The starting design is a 64-residue helical minibinder that lays its first and third helices against a ComF family protein from Brochothrix thermosphacta. The structures are modeled rather than measured, so every effect on binding is a prediction.

Target sequence: MKQSGLQLKIHSLYEYDETAQSFMTQFKYQEDWLLAGCFRKEVRQLLQLHKSKAVIVPIPQTERSKRFFNQTEALLNETKMSYEPILMTNSAKRQARKTRINRLTATDEFECIRTCSRTQALLFDDVCTTGATLYRAQRCLLKQGIEVIGACVLFRVRK

Starting binder sequence: NRLLDRLIEAADEYADRIRDRAEARRLRREFLERVAVFLRNGGTSEDDARAIIQVLDQIVRASQ

Predicted starting complex, target first:
């Protein structure tokens, strides 16, 4: 696809290499808050550096990942920084209830569940692979008039 | 490796809160031994990573 003219600056703490992947698998099985406890200070510092006047908006947990702890919000809670969970994942039933089902609307991953008085957002997620999830969140927020000034992630895949 | 350095630092921070100092020293030693095994085996073994995380969990629980 041609670049849309939208850019997203993604700031990461760690590379998501094979070493990181081996640990992230185990963190997700633990169902305790080890990940949050280990990284809360670094995450807070990264968010403080890039937040400016924006509201922090976490990427919501998908239906399949709900079988594991929601580590994204756990991390944010441990930072004690304010955030707005204004994004919600679409489900097959919710997408089917929209007035039109086609490939573009059926592939929208997120819905903004309320209006926000803030005009700028900083996205947050635990792992970024291709960035596609972050770009879809940016598109969703743009439809609500909210500029995404960047994204912060704990781990990011590098090429 | 910065990730392992962070995990070692976190283990030390939690172990400092364990009141039984002999237990704290034992757990820290076990944690570092598991890290050494992980690195000797190439630093990508999920089984070795699981062992490190299990000891970290013990440290966190003992620190509470």
């Amino acid at each position: 696809m041609k670049q849309s003219g939208l850019q997203l600056k993604i700031h990461s703490l760690y590379e998501y290499d094979e070493t990181a992947q081996s640990f992230m698998t185990q963190f997700k099985y633990q169902e305790d808050w080890l990940l949050a406890g280990c990284f809360r200070k670094e995450v807070r510092q990264l968010l403080q550096l890039h937040k400016s006047k924006a509201v922090i908006v976490p990427i919501p947990q998908t239906e399949r990942s709900k079988r594991f702890f929601n580590q994204t919000e756990a991390l944010l809670n441990e930072t004690k920084m304010s955030y707005e969970p204004i994004l919600m994942t679409n489900s097959a039933k919710r997408q089917a209830r929209k007035t039109r089902i086609n490939r573009l609307t059926a592939t929208d991953e997120f819905e903004c569940i309320r209006t926000c008085s803030r005009t700028q957002a900083l996205l947050f997620d635990d792992v970024c692979t291709t960035g596609a999830t972050l770009y879809r969140a940016q598109r969703c927020l743009l439809k609500q008039g909210i500029e995404v000034i960047g994204a912060c992630v704990l781990f990011r895949v590098r090429k | 490796n910065r990730l392992l350095d962070r995990l070692i630092e976190a283990a030390d921070e939690y172990a400092d809160r364990i009141r039984d100092r002999a237990e704290a020293r034992r757990l820290r030693r076990e944690f570092l031994e598991r890290v050494a095994v992980f690195l000797r085996n190439g630093g990508t073994s999920e089984d070795d990573a699981r062992a490190i995380i299990q000891v970290l969990d013990q440290i966190v629980r003992a620190s509470q």

On the binder's first helix, Leu3, Arg6 and Leu7 cover a largely nonpolar target patch formed by Tyr14, Ala20, Phe23, Cys38, Phe39 and Phe155. The third helix runs across target Ser22, Phe23, Gln26 and Leu34. Both chains have a Tyr14, and all changes are made to the binder.

Q: What happens when Arg6, in the first helix, changes to Lys?

A: The design is less likely to bind than the start, by the model. Lysine still touches target Phe39 and Glu42, but loses arginine's contact with target Tyr14 and its hydrogen bond to the Cys38 backbone. Positive charge alone apparently cannot replace arginine's broad, hydrogen-bonding tip.

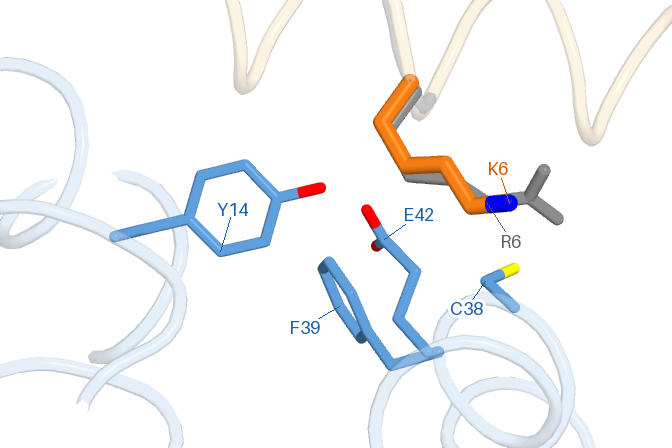
Binder Arg6 (gray) to Lys (orange), with target Tyr14, Cys38, Phe39 and Glu42 in blue. Here and below, any dashes link polar atoms that lie close in one sampled model; a bond that most other predictions lack is treated as absent in the text.

Q: What about binder Tyr14 to Pro, farther along that helix?

A: Predicted binding becomes far less likely. Tyrosine rests against target Gly37, whereas proline finds no lasting contact. Proline also lacks a backbone hydrogen-bond donor, so it may disturb the helix.

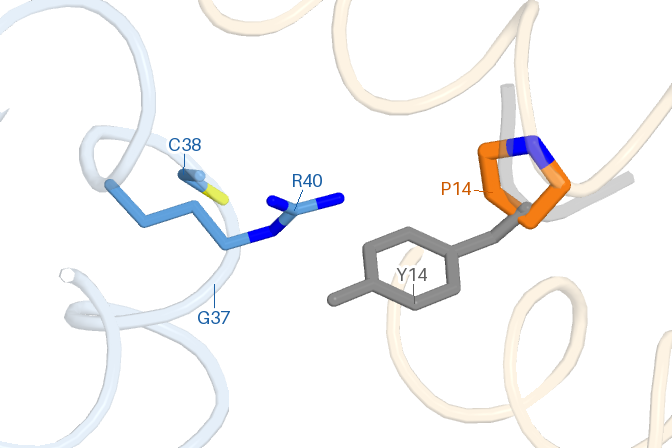
Binder Tyr14 to Pro, with target Gly37, Cys38 and Arg40.

Q: How does Leu7 to Ile, in the first helix, fare?

A: The model rates it less likely to bind. The side chain keeps target Phe23 but trades Cys38 for Phe27. Isoleucine is equally large but branches nearer the backbone, which suggests that shape matters here.

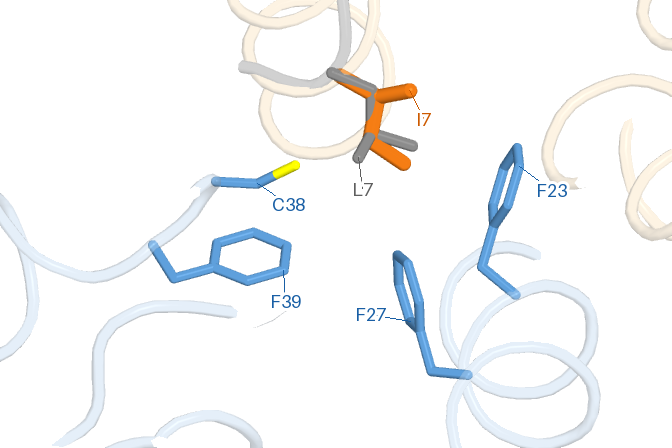
Leu7 to Ile, beside target Phe23, Phe27, Cys38 and Phe39.

Q: What follows from Leu3 to Trp together with Thr44 to Leu?

A: This design is far less likely to bind, by the model. Leu3 originally nestles among target Tyr14, Ala20, Phe39 and Phe155, while the binder's loop residue Thr44 touches target Glu18. With both changed, the binder cannot be placed reliably. Tryptophan may crowd its site, but neither change is tested alone.

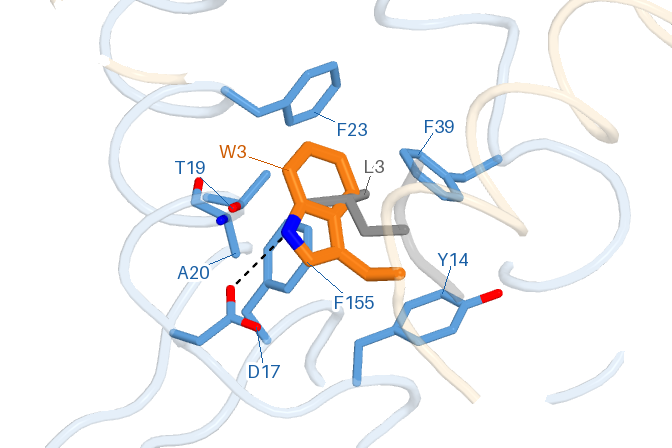
Leu3 to Trp, among target residues including Tyr14, Ala20, Phe39 and Phe155.

Q: What does Arg6 to Tyr do?

A: It makes predicted binding far less likely. No dependable arrangement of the complex emerges, so the new contacts are unknown. A rigid, neutral ring probably cannot reproduce arginine's reach to the backbone of target Cys38.

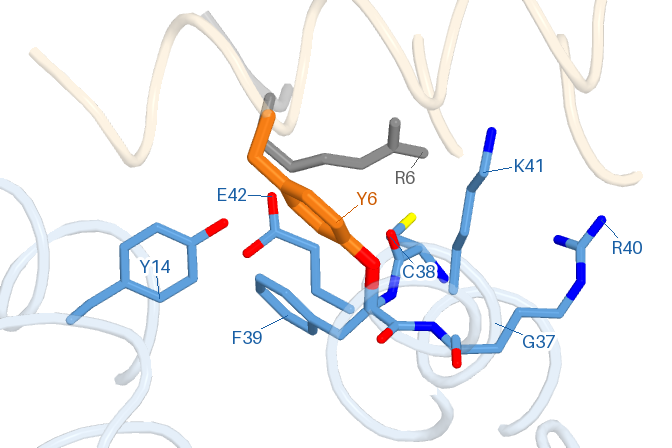
Arg6 to Tyr, near target Tyr14, Cys38, Phe39 and Glu42.

Q: And Leu7 to Asp?

A: By the model, the design is much less likely to bind, and its position on the target is uncertain. Leucine lies against target Phe23 and Cys38, and burying a negative charge on that nonpolar surface is probably costly.

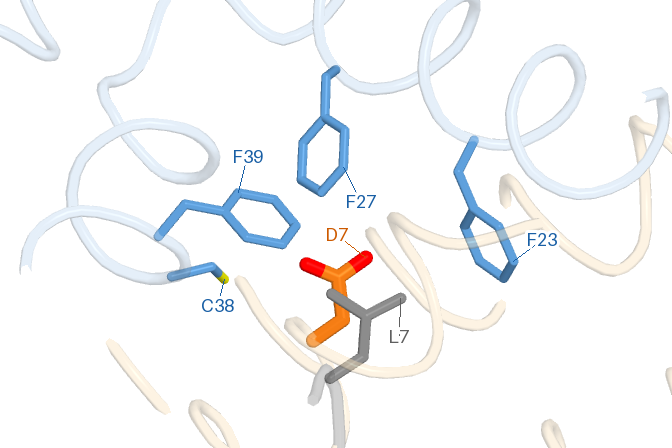
Leu7 to Asp, overlaid on the earlier design's pose, with target Phe23, Phe27, Cys38 and Phe39.

Q: How does binder Tyr14 to Leu compare with the start?

A: It is far less likely to bind in the model, so the start remains the best design so far. Leucine only grazes target Gly37. Glycine leaves the helix backbone exposed, and tyrosine's longer, flat side chain may cover it better.

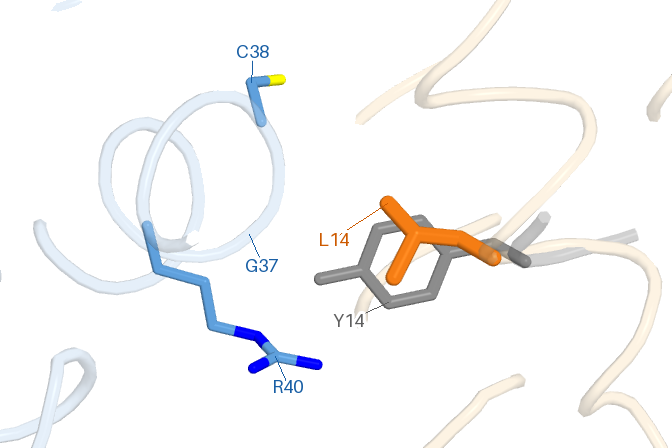
Binder Tyr14 to Leu, with target Gly37, Cys38 and Arg40.

Q: What happens with Asp57 to Val, in the third helix?

A: The design is more likely to bind, by the model, and becomes the best design so far. Aspartate hardly reaches target Gln30 and Leu34, while valine settles against Gln26, Asp32 and Leu35. A nonpolar side chain plausibly suits a site flanked by leucine and an acid.

The binder also shifts. Its Arg6 gains a salt bridge to target Glu42, although its Glu9 now approaches that same acid, and its Leu4 and Phe38 leave target Phe23. Val57 is carried forward.

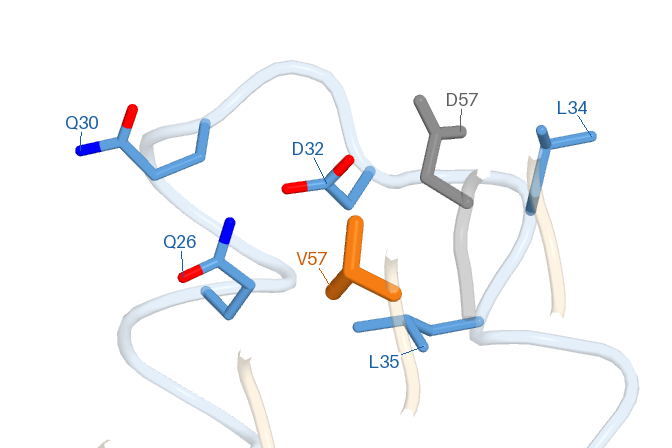
Asp57 to Val, with target Gln26, Gln30, Asp32, Leu34 and Leu35.

Q: What does Asn1 to Ser do at the binder's tip?

A: Predicted binding is about as likely as for the best design so far. Either residue merely brushes target Asp17, so there seems little to gain or lose. Asn1 stays.

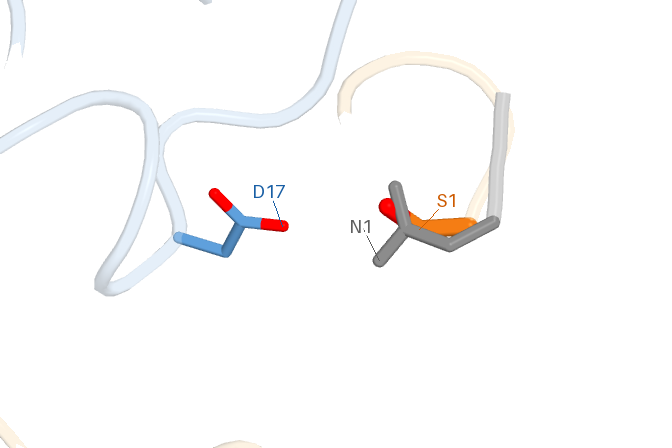
Asn1 to Ser, beside target Asp17.

Q: How about Arg2 to Ala, in the opening loop, with Ala49 to Arg, in the third helix?

A: The model finds this design less likely to bind. Ala2 still touches target Tyr14 but loses the hydrogen bond to the Leu13 backbone. Position 49 extends its contact from target Glu18 to Thr19 and Ser22, while binder Arg50 loses a backbone hydrogen bond with Ser22. Neither change can be blamed alone.

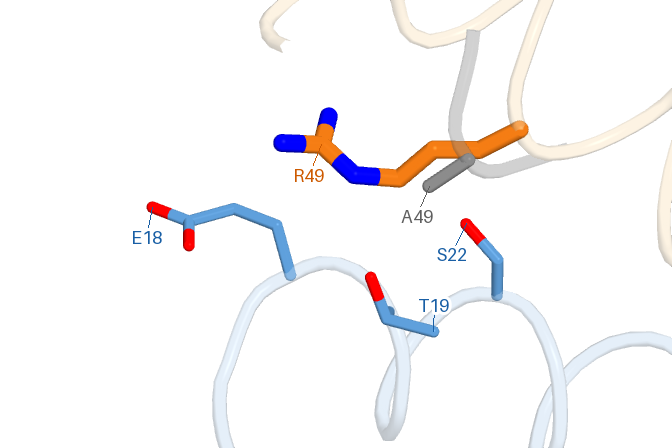
Ala49 to Arg, with target Glu18, Thr19 and Ser22.

Q: What comes of Arg2 to Gln plus Arg50 to His, in the third helix?

A: The modeled likelihood of binding hardly moves, and neither change is kept. Hydrogen bonds to target Leu13 and Ser22 disappear, while binder Gln54 gains one to target Gln26, perhaps compensating.

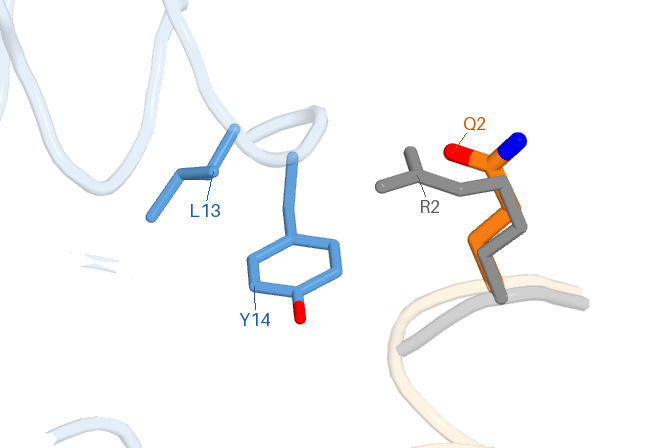
Arg2 to Gln, beside target Leu13 and Tyr14.

Q: And Arg2 to Lys with Val60 to Ala, late in the third helix?

A: This design is about equally likely to bind, by the model, and is not adopted. Lys2 preserves the hydrogen bond to target Leu13, and Ala60 still meets target Leu34, which may explain the tie. Binder Tyr14 gains a hydrogen bond to that leucine's backbone, without evident net benefit.

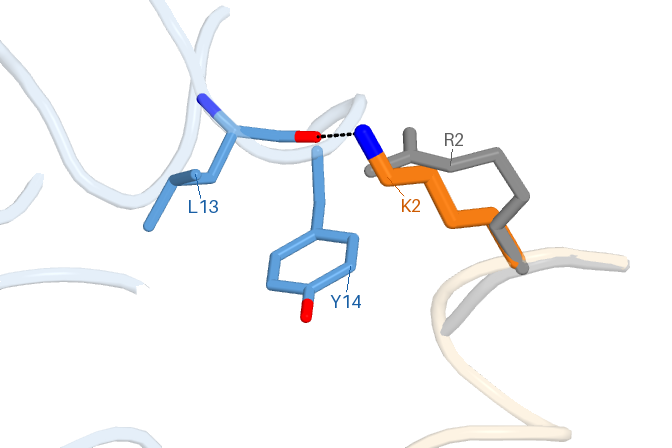
Arg2 to Lys, beside target Leu13 and Tyr14.

Q: What does Leu3 to Ser do?

A: Binding becomes far less likely in the model. Leucine contacts target Tyr14, Thr19, Ala20, Phe39 and Phe155, but with serine the binder has no reliable placement. A polar hydroxyl is probably ill suited to this aromatic pocket.

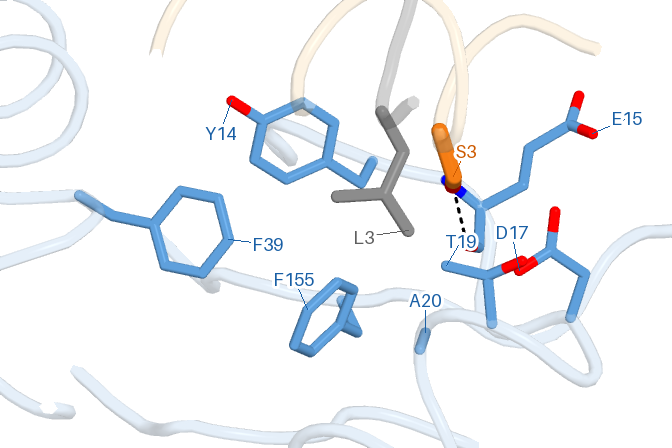
Leu3 to Ser, near target Tyr14, Thr19, Ala20, Phe39 and Phe155.

Q: How does Leu7 to Phe fare?

A: It is less likely to bind, by the model. Like leucine, the ring touches target Phe23 and Phe39, but the binder shifts. Its Leu4 and Phe38 return to target Phe23, and its Arg6 loses the salt bridge to target Glu42. The added bulk appears to undo the seating that came with Val57.

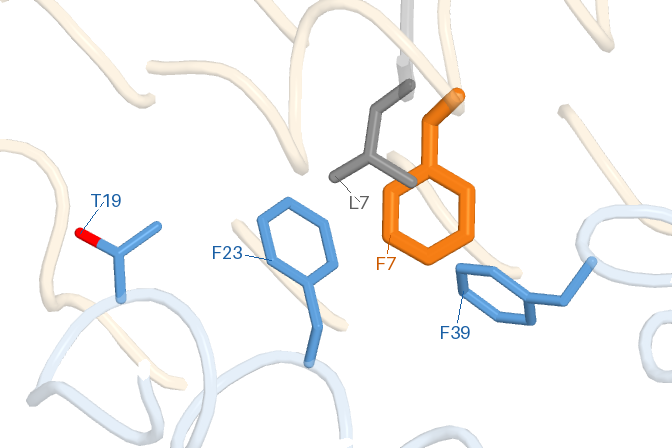
Leu7 to Phe, with target Thr19, Phe23 and Phe39.

Q: What follows from Leu3 to Ala with Glu46 to Arg, in the third helix?

A: The model makes this design more likely to bind, and both changes enter the best design so far. Ala3 retains target Tyr14, Ala20 and Phe155 while giving up Thr19 and Phe39. Binder Asn1 gains a backbone-to-backbone hydrogen bond with target Glu15, and binder Leu4 and Leu7 pick up target Thr19 and Cys38 respectively, though binder Arg2 loses its contacts.

Position 46 only skims the target before and after. Alanine may let the helix settle closer, or arginine may ease repulsion near target Glu18, but their contributions cannot be separated.

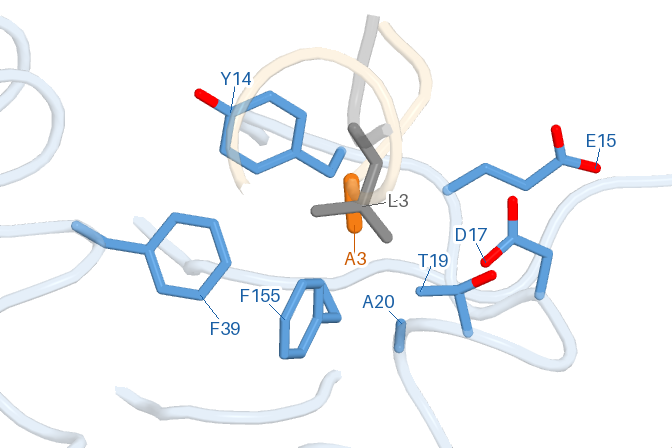
Leu3 to Ala, near target Tyr14, Glu15, Ala20 and Phe155.

Q: What about Leu4 to Lys with Tyr14 to Leu, both in the binder's first helix?

A: Predicted binding is less likely than for the best design so far. Lys4 keeps the contact with target Thr19, but Leu14 scarcely reaches target Cys38, where tyrosine rests. A new salt bridge from binder Arg2 to target Glu15 does not make up the difference. Losing tyrosine is a plausible cause, though lysine may contribute.

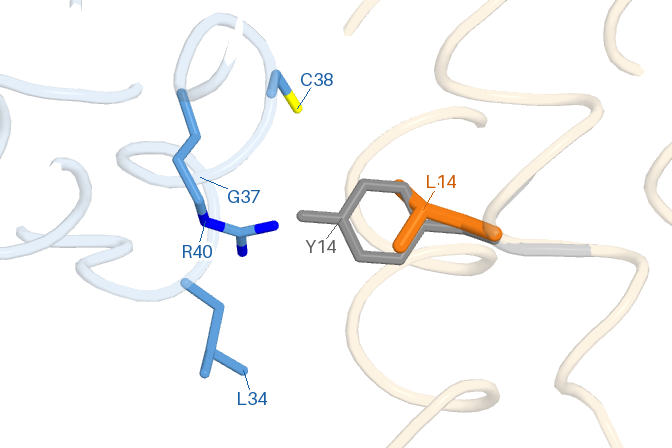
Binder Tyr14 to Leu, with target Leu34, Gly37, Cys38 and Arg40.

Q: What happens with binder Tyr14 to Phe?

A: The design is far less likely to bind, by the model. The ring moves from target Cys38 to Gly37, and binder Leu56 also loses Cys38. Only a hydroxyl is removed, so it may help position the ring, but the contacts do not explain so large a drop.

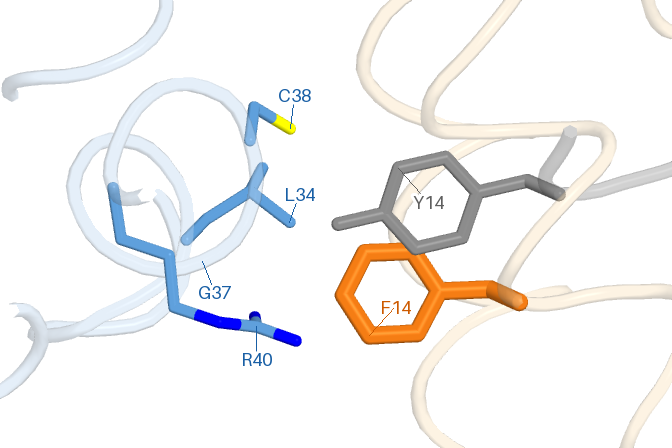
Binder Tyr14 to Phe, with target Leu34, Gly37, Cys38 and Arg40.

Q: How do Arg6 to Tyr and Glu13 to Ala, both in the first helix, fare together?

A: They leave the design much less likely to bind in the model. Tyr6 touches target Tyr14, Phe39 and Glu42 but lacks the hydrogen bond to Cys38 and the salt bridge to Glu42. Binder Leu7 loses Cys38 too, and position 13 gives up a faint contact with target Lys41. The earlier result for Arg6 to Tyr alone suggests that it is the main cause.

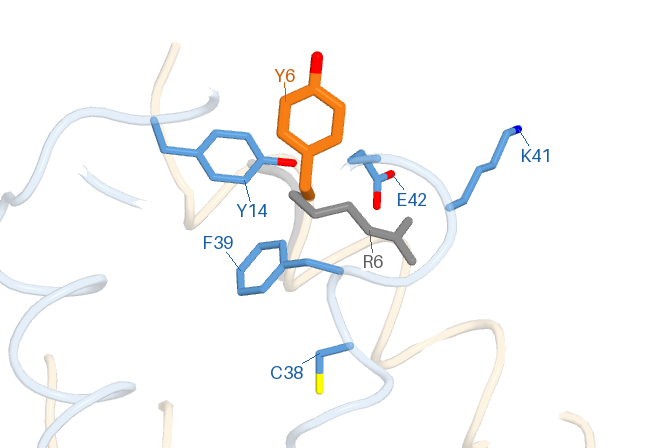
Arg6 to Tyr, with target Tyr14, Cys38, Phe39, Lys41 and Glu42.

The best design overall carries Leu3 to Ala, Glu46 to Arg and Asp57 to Val. By the model, it is far more likely to bind than the start, and its interface is predicted with confidence.

Final binder sequence: NRALDRLIEAADEYADRIRDRAEARRLRREFLERVAVFLRNGGTSRDDARAIIQVLVQIVRASQ

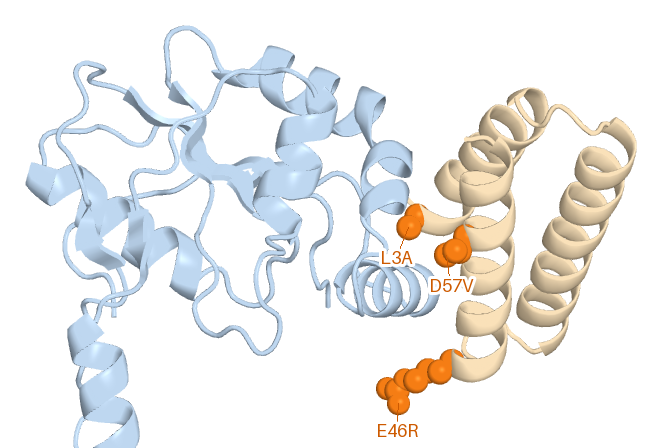
The final complex, with the target pale blue, the binder pale orange and the side chains that differ from the start as orange spheres.

The predictions favor a binder whose first helix fits closely around target Phe23, Cys38 and Phe39. Binder position 3 suits a nonpolar side chain of modest size, and position 7 prefers leucine. Position 6 calls for arginine, which can reach both the target's Cys38 backbone and Glu42, while position 14 favors tyrosine over every replacement tried. On the third helix, nonpolar Ile53, Leu56, Val57 and Val60 cover target Phe23, Gln26, Leu34 and Leu35, with valine preferred to aspartate at 57, and binder Arg61 pairs with target Asp32.

Binder positions 1, 2, 50 and 60 appear more tolerant. The predictions argue against serine and possibly tryptophan at 3, lysine or tyrosine at 6, a negative charge or altered shape at 7, and giving up tyrosine at 14, even for phenylalanine.